The binder covered a largely helical face of its target, a DUF3828 domain-containing protein from Paenibacillus. Aromatic side chains lay exposed there among polar and acidic ones, bordered by loops, short stretches of strand and the end of the chain. The binder, a 67-residue minibinder, laid its first two helices across this surface.

Target sequence: MSNPHAKHNTAIKNILDKFYDAFVREDYQTISGLIDNKNPQMVINVRHWYGEVQKYEILSIQSDGKFEKKAKVRVTSRFNNEERNNIDRISLIKQQDEWFIQSYNSDLDYTLP

Starting binder sequence: SREDRIAFAERRLRALERSVKKAETDNQKKVLEAALQFLKKFLEQNPGPEADEMLKRVDEGIARLRQ

Predicted structure:
Amino acid sequence: MSNPHAKHNTAIKNILDKFYDAFVREDYQTISGLIDNKNPQMVINVRHWYGEVQKYEILSIQSDGKFEKKAKVRVTSRFNNEERNNIDRISLIKQQDEWFIQSYNSDLDYTLP
Amino acid sequence: SREDRIAFAERRLRALERSVKKAETDNQKKVLEAALQFLKKFLEQNPGPEADEMLKRVDEGIARLRQ
Repeated sequence: MSNPHAKHNTAIKNILDKFYDAFVREDYQTISGLIDNKNPQMVINVRHWYGEVQKYEILSIQSDGKFEKKAKVRVTSRFNNEERNNIDRISLIKQQDEWFIQSYNSDLDYTLP
Repeated sequence: SREDRIAFAERRLRALERSVKKAETDNQKKVLEAALQFLKKFLEQNPGPEADEMLKRVDEGIARLRQ
């Protein structure tokens, strides 16, 4: 049973906003602090190569366990003056009262245009 | 085009180099190294003099993170 609380969804929204804003600004210092994963290559993969994030919209945030959330985000990106739209699927994990991005998948799975 | 891929790689490398200098935690360093390793593979798929120069810079960044 999904049980999203307003406080938890606000915290998740804030992390996702920071994450995508950091990609807009190419702020890898901020990005590196938002990811907690043994193999973060998969987290960075899609955003690193799909171009510049222009806008995004959080479509849903759902619980996937006591310390786990999943989010779907519609992202508009631009690479070489072409716009692309995709759905990002993000897993987040709570550790020591803080939320981190754990995994990142998109409906565009390739690293090159 | 190859020119677009090289320009993209250089822009990302410059941003990564700035972040490496500011990295503070082990987790930050791990994430930054993963990004540099991915860029290394990307550059290896696009060989040439500019890629060779950037590969040296990538290796330097990785080495600094491992200290």

Every structure and every change in binding described here came from computation, and none from measurement. A script chose the replacements, and each design was compared with the reference, the best design up to that point. Replacements always refer to binder residues.

With the starting binder as the reference, Asp4 to Gly, Arg11 to Glu, Leu16 to Gln and Phe42 to Glu together made a predicted affinity-reducing change. No reliable complex emerged. In the reference, these residues had respectively hydrogen-bonded to target Asn80, formed a salt bridge with target Glu26, and rested on target Tyr28 and Trp49. Setting an acid opposite Glu26 and polar groups against aromatic rings could each have contributed.

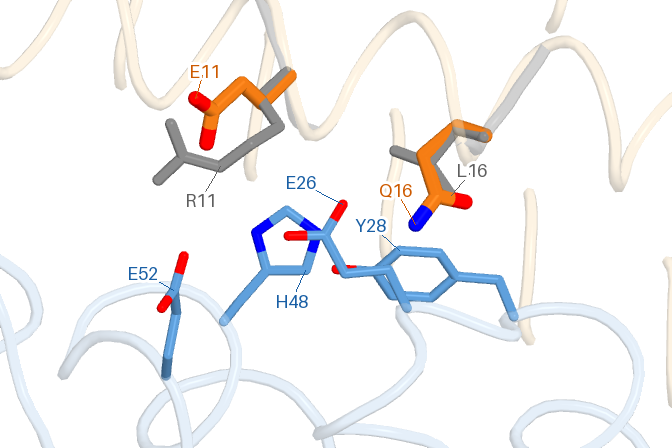
Arg11 to Glu and Leu16 to Gln, laid onto the reference pose near target Glu26, Tyr28, His48 and Glu52, with old side chains gray, new ones orange and target residues blue. The close-ups each come from a single predicted structure, whose polar contacts are dashed; the discussion ignores those that don't recur across predictions.

Once the binder acquired Ser19 to Glu and Gln28 to Glu, the complex was predicted to be less stable. Ser19 had lain against target Tyr28 and hydrogen-bonded to the backbone of target Gln29, while binder Gln28 had touched target Ser32. The variant's placement was uncertain, but a long, charged glutamate probably fitted poorly where a small hydroxyl had approached the backbone.

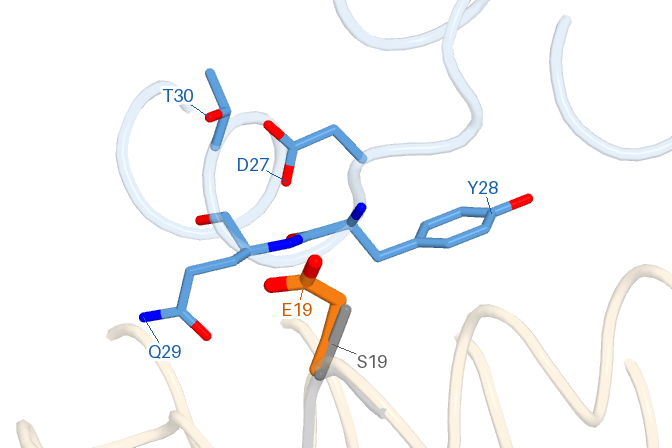
Ser19 to Glu, laid onto the reference pose beside target Asp27, Tyr28, Gln29 and Thr30.

The binder next received Asp4 to Glu, Arg5 to Tyr, Phe8 to His and Arg12 to Leu, and the predicted outcome for binding was an improvement. Glu4 kept the hydrogen bond to target Asn80. Where Arg5 had made no lasting contact, Tyr5 lay against target Trp49, Phe79 and Pro113. His8 preserved the phenylalanine's packing on target His48, Trp49 and Phe79 and added hydrogen bonding to His48. Leu12 gave up the arginine's salt bridge to target Glu26 and hydrogen bond to Tyr28, yet still nestled against Tyr28 and His48. Better coverage of the target's rings plausibly outweighed those losses, although no replacement could be credited alone. This design became the reference, with all four carried forward.

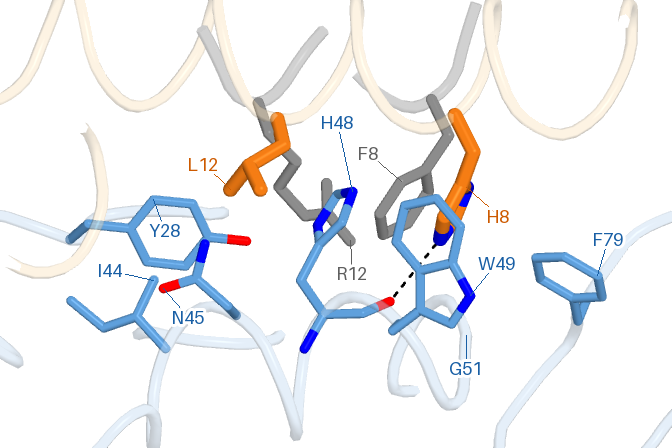
Phe8 to His and Arg12 to Leu among target Tyr28, Ile44, Asn45, His48, Trp49 and Phe79.

Modeling suggested that, upon Glu4 to Asp and Leu12 to Val, the binder lost much of its affinity. The complex could no longer be placed reliably. Aspartate at position 4 had already reached target Asn80 in the starting binder, so suspicion fell on valine, which is shorter than leucine, less suited to a helix, and perhaps unable to span target Tyr28 and His48.

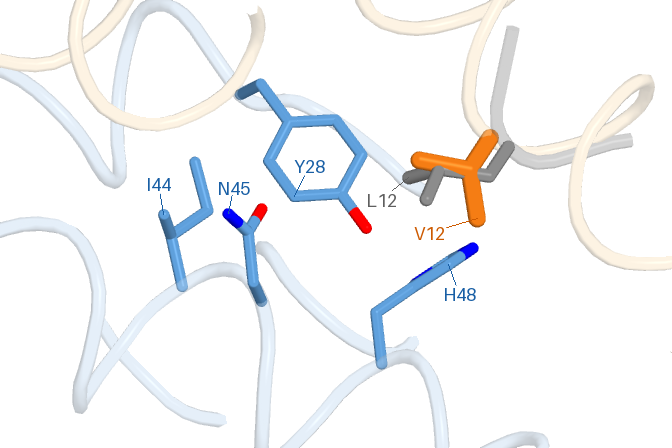
Leu12 to Val beside target Tyr28, Ile44, Asn45 and His48.

Under Arg18 to Tyr and Val31 to Asn, predicted affinity moved sharply downward. Arg18 had only grazed target Glu26, whereas Val31 had sat against target Ser32. With no dependable structure, the cause remained open, but asparagine may have been too polar for a close-packed position, since burying an amide is costly unless it finds hydrogen-bonding partners.

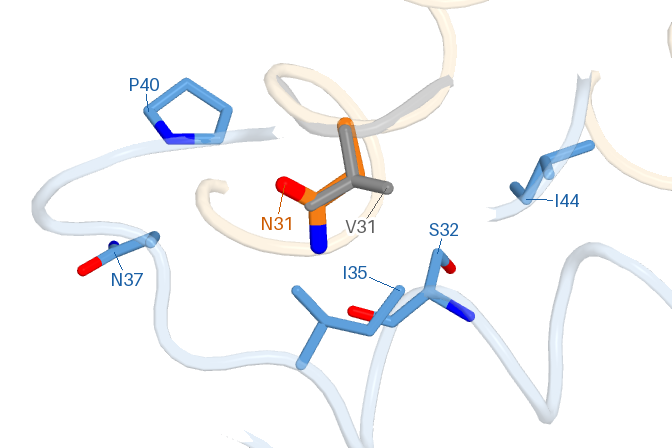
Val31 to Asn, laid onto the reference pose near target Ser32, Ile35, Asn37, Pro40 and Ile44.

The design with Ala34 to Gly and Phe42 to Trp was predicted to bind the target better. Neither alanine nor glycine at position 34 had a steady partner on the target. Trp42 touched the same target residues as the phenylalanine, Trp49 and Pro113, so its broader ring may simply have covered them more fully, though the contacts did not establish this. Both replacements were carried into the new reference.

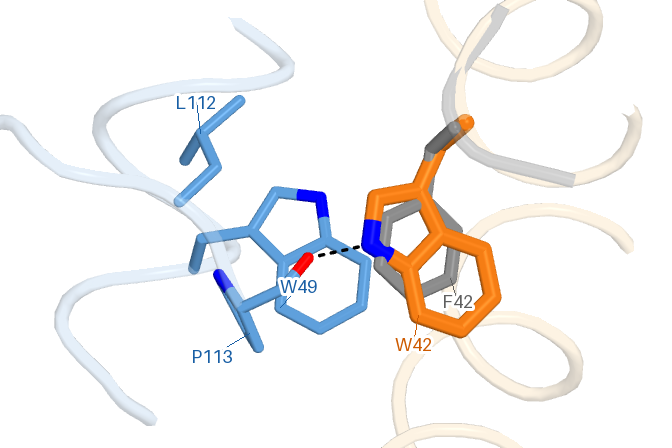
Phe42 to Trp beside target Trp49, Leu112 and Pro113.

Arg11 to Lys with Ser19 to His was computed to be a strongly affinity-reducing change, and it yielded no trustworthy pose. In the reference, Arg11 lay on target His48 and formed salt bridges with Glu26 and Glu52. Lysine kept the charge but lacked the broad guanidinium group that can serve both acids. Histidine, meanwhile, may have crowded the spot where Ser19 had bonded to the backbone of target Tyr28 and Gln29.

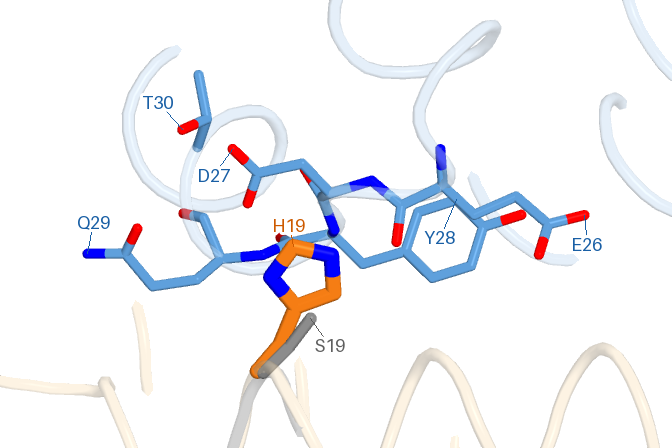
Ser19 to His, laid onto the reference pose near target Glu26, Asp27, Tyr28, Gln29 and Thr30.

With Gln28 to Val and Glu60 to Ala, the complex was expected to be about as stable as before. Val28 still touched target Ser32 but lost the glutamine's contact with Gly33 and its hydrogen bond to the Gln29 backbone, which suggested that these were dispensable. Position 60, on the binder's third helix, had no steady target contact in either form. The reference was unchanged.

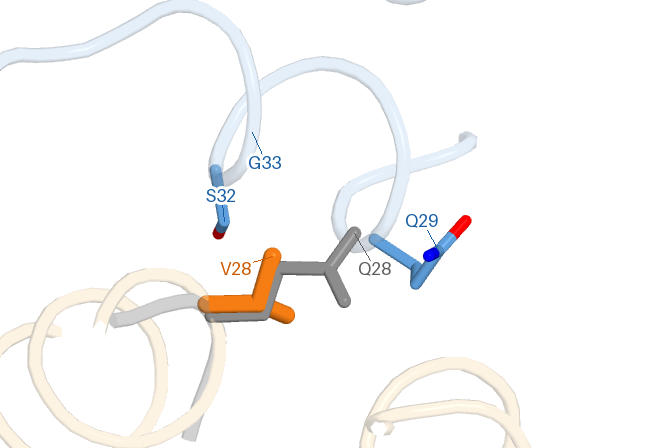
Gln28 to Val beside target Gln29, Ser32 and Gly33.

Arg2 to Tyr and Ile6 to Met were then introduced, and the predicted outcome was essentially no change. Neither position engaged the target steadily, before or after. Elsewhere, binder Lys30 and Val31 drew against target Asn37 and Arg11 packed less on target Glu52, with no evident net effect. Neither replacement was kept.

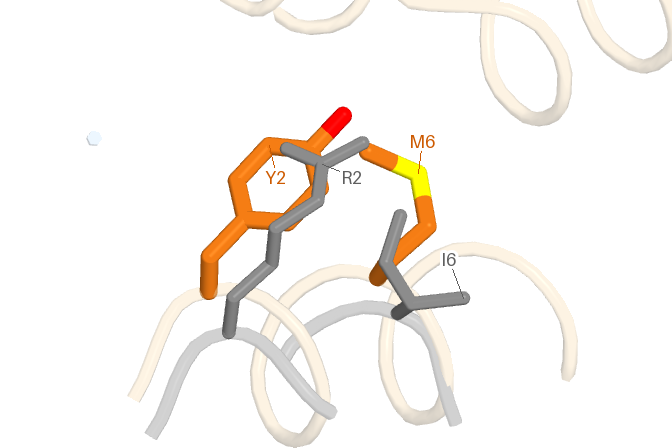
Arg2 to Tyr and Ile6 to Met, with no target residue near enough to be drawn.

Upon Glu4 to Lys, Arg11 to Asn, Val31 to Thr and Leu32 to Phe, modeling indicated a large loss of affinity. It gave no credible arrangement of the two chains. Asparagine had neither the reach nor the charge for Arg11's salt bridges, and lysine displaced the acid that had bonded to target Asn80. Threonine added polarity against target Ser32, while phenylalanine added bulk where Leu32 had fitted against target Tyr28 and Ser32. Any of these could have mattered.

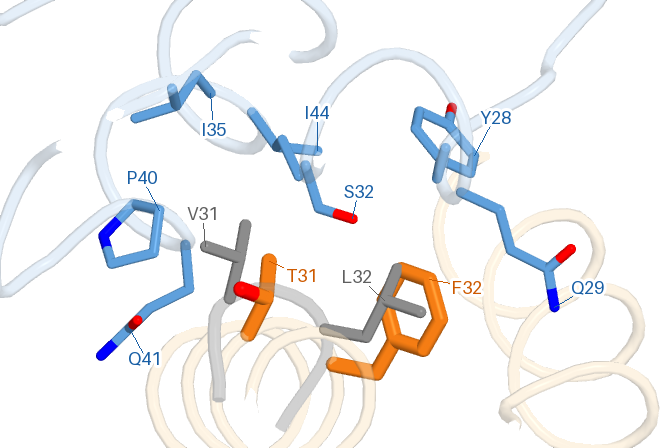
Val31 to Thr and Leu32 to Phe near target Tyr28, Gln29, Ser32, Ile35 and Ile44.

Under Leu16 to Phe and Leu39 to Met, the modeled affinity fell steeply. Leu16 had pressed on target Tyr28, and Leu39 had only brushed target Asn45. Both replacements stayed hydrophobic, so shape was the likelier problem. A rigid ring may not have fitted leucine's place against Tyr28, although the variant's pose was too uncertain to confirm it.

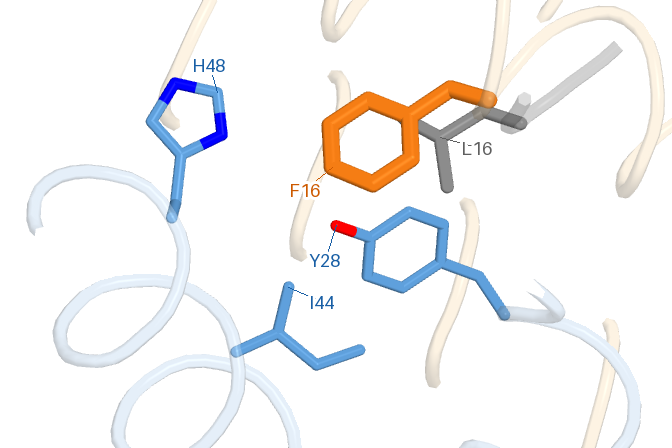
Leu16 to Phe beside target Tyr28, Ile44 and His48.

The design carrying Ala9 to Leu, Arg11 to Asn and Trp42 to Ile was predicted to bind far worse, and it found no settled position on the target. Ala9 and Trp42 had both contacted target Trp49. Leucine may have overfilled the alanine's space, while isoleucine offered no flat ring in place of tryptophan. Asn11 again removed the positive charge facing target Glu26 and Glu52.

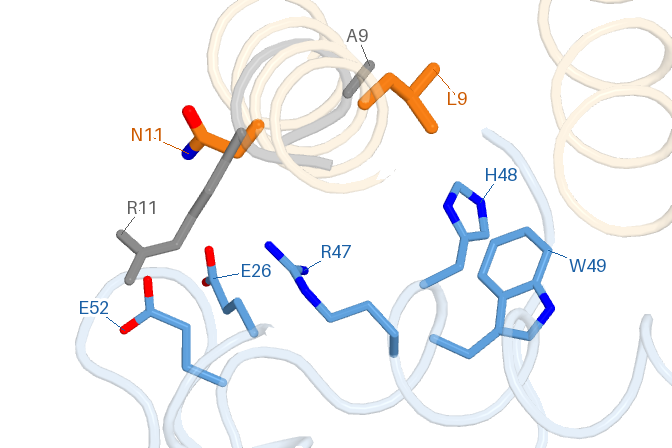
Arg11 to Asn and Ala9 to Leu near target Glu26, Arg47, His48, Trp49 and Glu52.

Lys22 to Leu, Lys30 to Glu and Leu39 to Glu together made a predicted affinity-enhancing change. Leu22 lay on target Gln29 as the lysine had, and Glu39 remained at the fringe of target Asn45. The clearest local difference was Glu30, which hydrogen-bonded to target Asn37 where lysine had scarcely reached it. Elsewhere, binder His8 gained a hydrogen bond to target His48, Leu12 met target Asn45 and Val31 met target Ile35, while Phe38 and Trp42 shed some packing. The benefit may therefore have been spread across the interface. All three replacements entered the new reference.

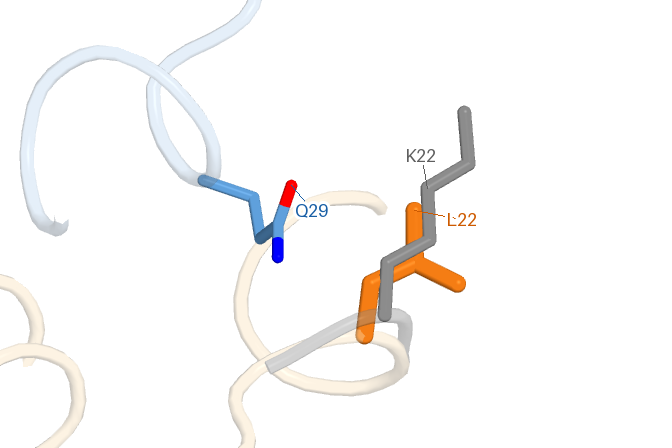
Lys22 to Leu beside target Gln29.

When the binder took on His8 to Met, Ala35 to Asn, Phe38 to Tyr and Trp42 to Phe, the complex was predicted to be much less stable. No convincing pose remained. Methionine could not reproduce the histidine ring's hydrogen bonding to target His48, nor phenylalanine the tryptophan's bond to the target Pro113 backbone. The other replacements added polar bulk where Ala35 had met target Ile44 and Phe38 had met target Gln41, Asn45 and Leu112. Their separate effects could not be untangled.

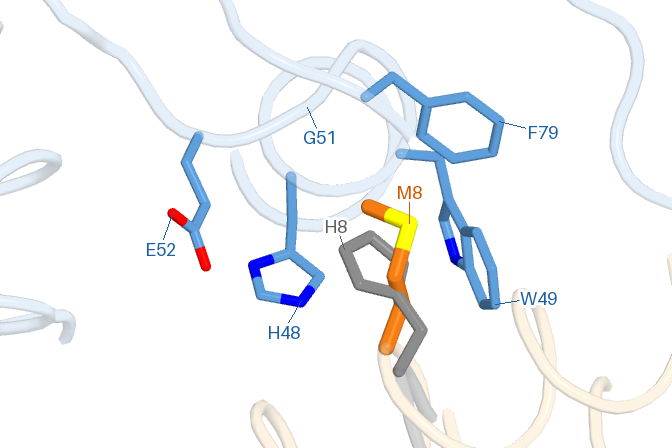
His8 to Met among target His48, Trp49, Gly51, Glu52 and Phe79.

The binder was given Glu4 to Asp, Tyr5 to Trp and Arg11 to Phe, and the computed outcome for binding was a large decline. The pose was again unreliable. Glu4 by now hardly touched target Asn80, making it an unlikely cause. Tryptophan may have been too large for Tyr5's place against target Trp49, Phe79 and Pro113, and Phe11 could not pair with target Glu26 or Glu52.

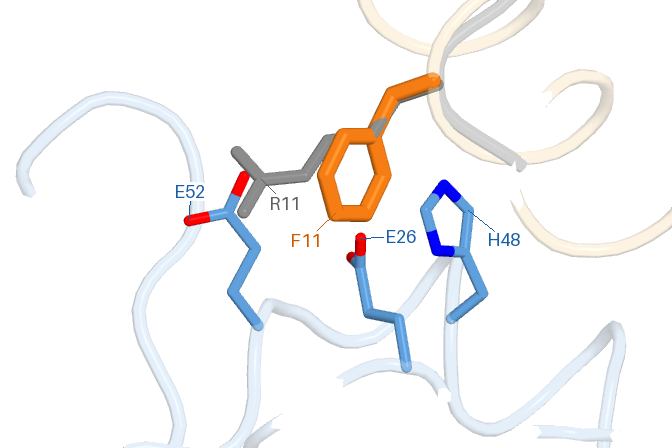
Arg11 to Phe, laid onto the reference pose near target Glu26, His48 and Glu52.

Modeling suggested that His8 to Met, Leu12 to Phe and Arg18 to Lys cost the binder a great deal of affinity. Met8 still packed on target Trp49 and Phe79, but kept only its own backbone's hydrogen bond to His48. Phe12 added target Ile44 to the leucine's partners, and Lys18 lost a faint contact with target Glu26. Binder Arg11, Ala35 and Phe38 lost packing on target His48, Ile44 and Gln41, respectively. The larger ring may have gained its contact by unsettling its neighbors, compounding the loss of histidine.

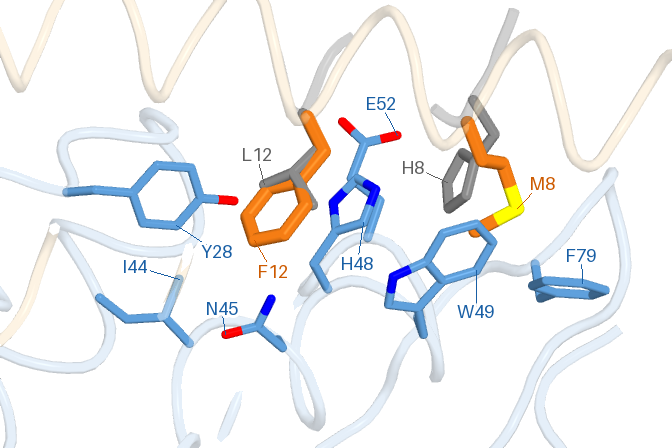
His8 to Met and Leu12 to Phe among target Tyr28, Ile44, Asn45, His48, Trp49 and Phe79.

Under Leu12 to Asp, Gln28 to Lys and Glu39 to Leu, predicted affinity dropped markedly, leaving no well-defined complex. Position 28 had tolerated valine, and Leu39 had been present in earlier references. Asp12 was thus the leading suspect, since it put a short, charged side chain where leucine had been tucked against target Tyr28, Asn45 and His48.

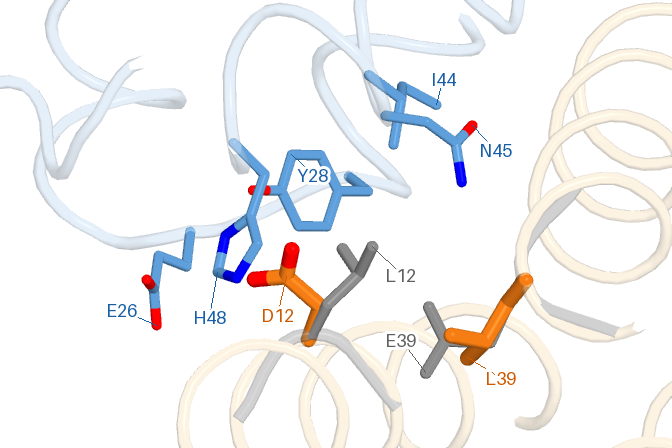
Leu12 to Asp and Glu39 to Leu, laid onto the reference pose near target Glu26, Tyr28, Ile44, Asn45 and His48.

The design with His8 to Met, Asn27 to Glu, Glu30 to Lys and Trp42 to Phe was expected to bind far worse. Met8 and Phe42 preserved the packing at their positions, but their side chains no longer hydrogen-bonded to target His48 and Pro113. Glu27 lost the asparagine's bonds to the backbone of target Ser32 and Ile35, and Lys30 lost the bond to target Asn37. Binder Tyr5, Gln28 and Val31 also gave up some packing. Hydrogen bonds lost across both helices offered a plausible explanation.

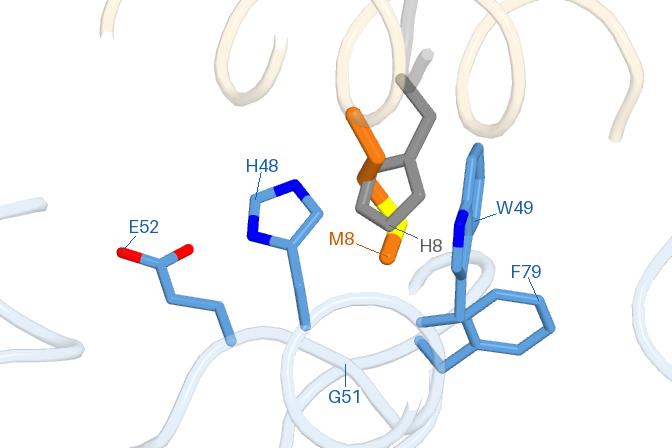
His8 to Met beside target His48, Trp49, Gly51, Glu52 and Phe79.

The best design overall was therefore the reference that carried Glu4, Tyr5, His8, Leu12, Leu22, Glu30, Gly34, Glu39 and Trp42. It was predicted to bind far better than the starting binder, through a confidently modeled interface.

Final binder sequence: SREEYIAHAERLLRALERSVKLAETDNQKEVLEGALQFEKKWLEQNPGPEADEMLKRVDEGIARLRQ

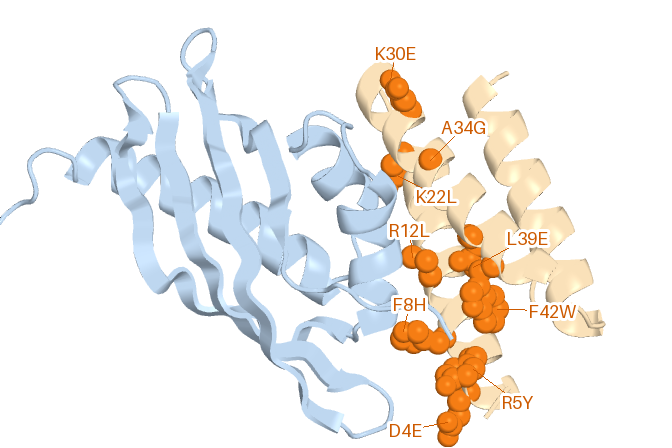
The whole final complex, with the target pale blue, the binder pale orange and side chains that differ from the start shown as orange spheres.

The predictions favored a binder that covered the target's exposed rings with side chains of well-matched size. Around target His48, Trp49 and Phe79, that meant tyrosine at binder position 5, a hydrogen-bonding histidine at 8, a small alanine at 9 and tryptophan at 42. Around target Tyr28, it meant leucines at 12, 16 and 32, with alanine at 15. Val31, Ala35 and Phe38 continued the packing along the binder's second helix. The favored polar groups were arginine at 11 facing target Glu26 and Glu52, serine at 19 and asparagine at 27 against the target backbone, and glutamate at 30 for target Asn37.

Because replacements always came in groups, the cautions were inferences. The predictions argued against replacing Arg11 even with lysine, enlarging Ser19, putting methionine at 8, exchanging the leucines around target Tyr28 for aromatic or short polar residues, and making position 31 polar. Positions 2, 6 and 60, away from the interface, appeared to offer the most freedom.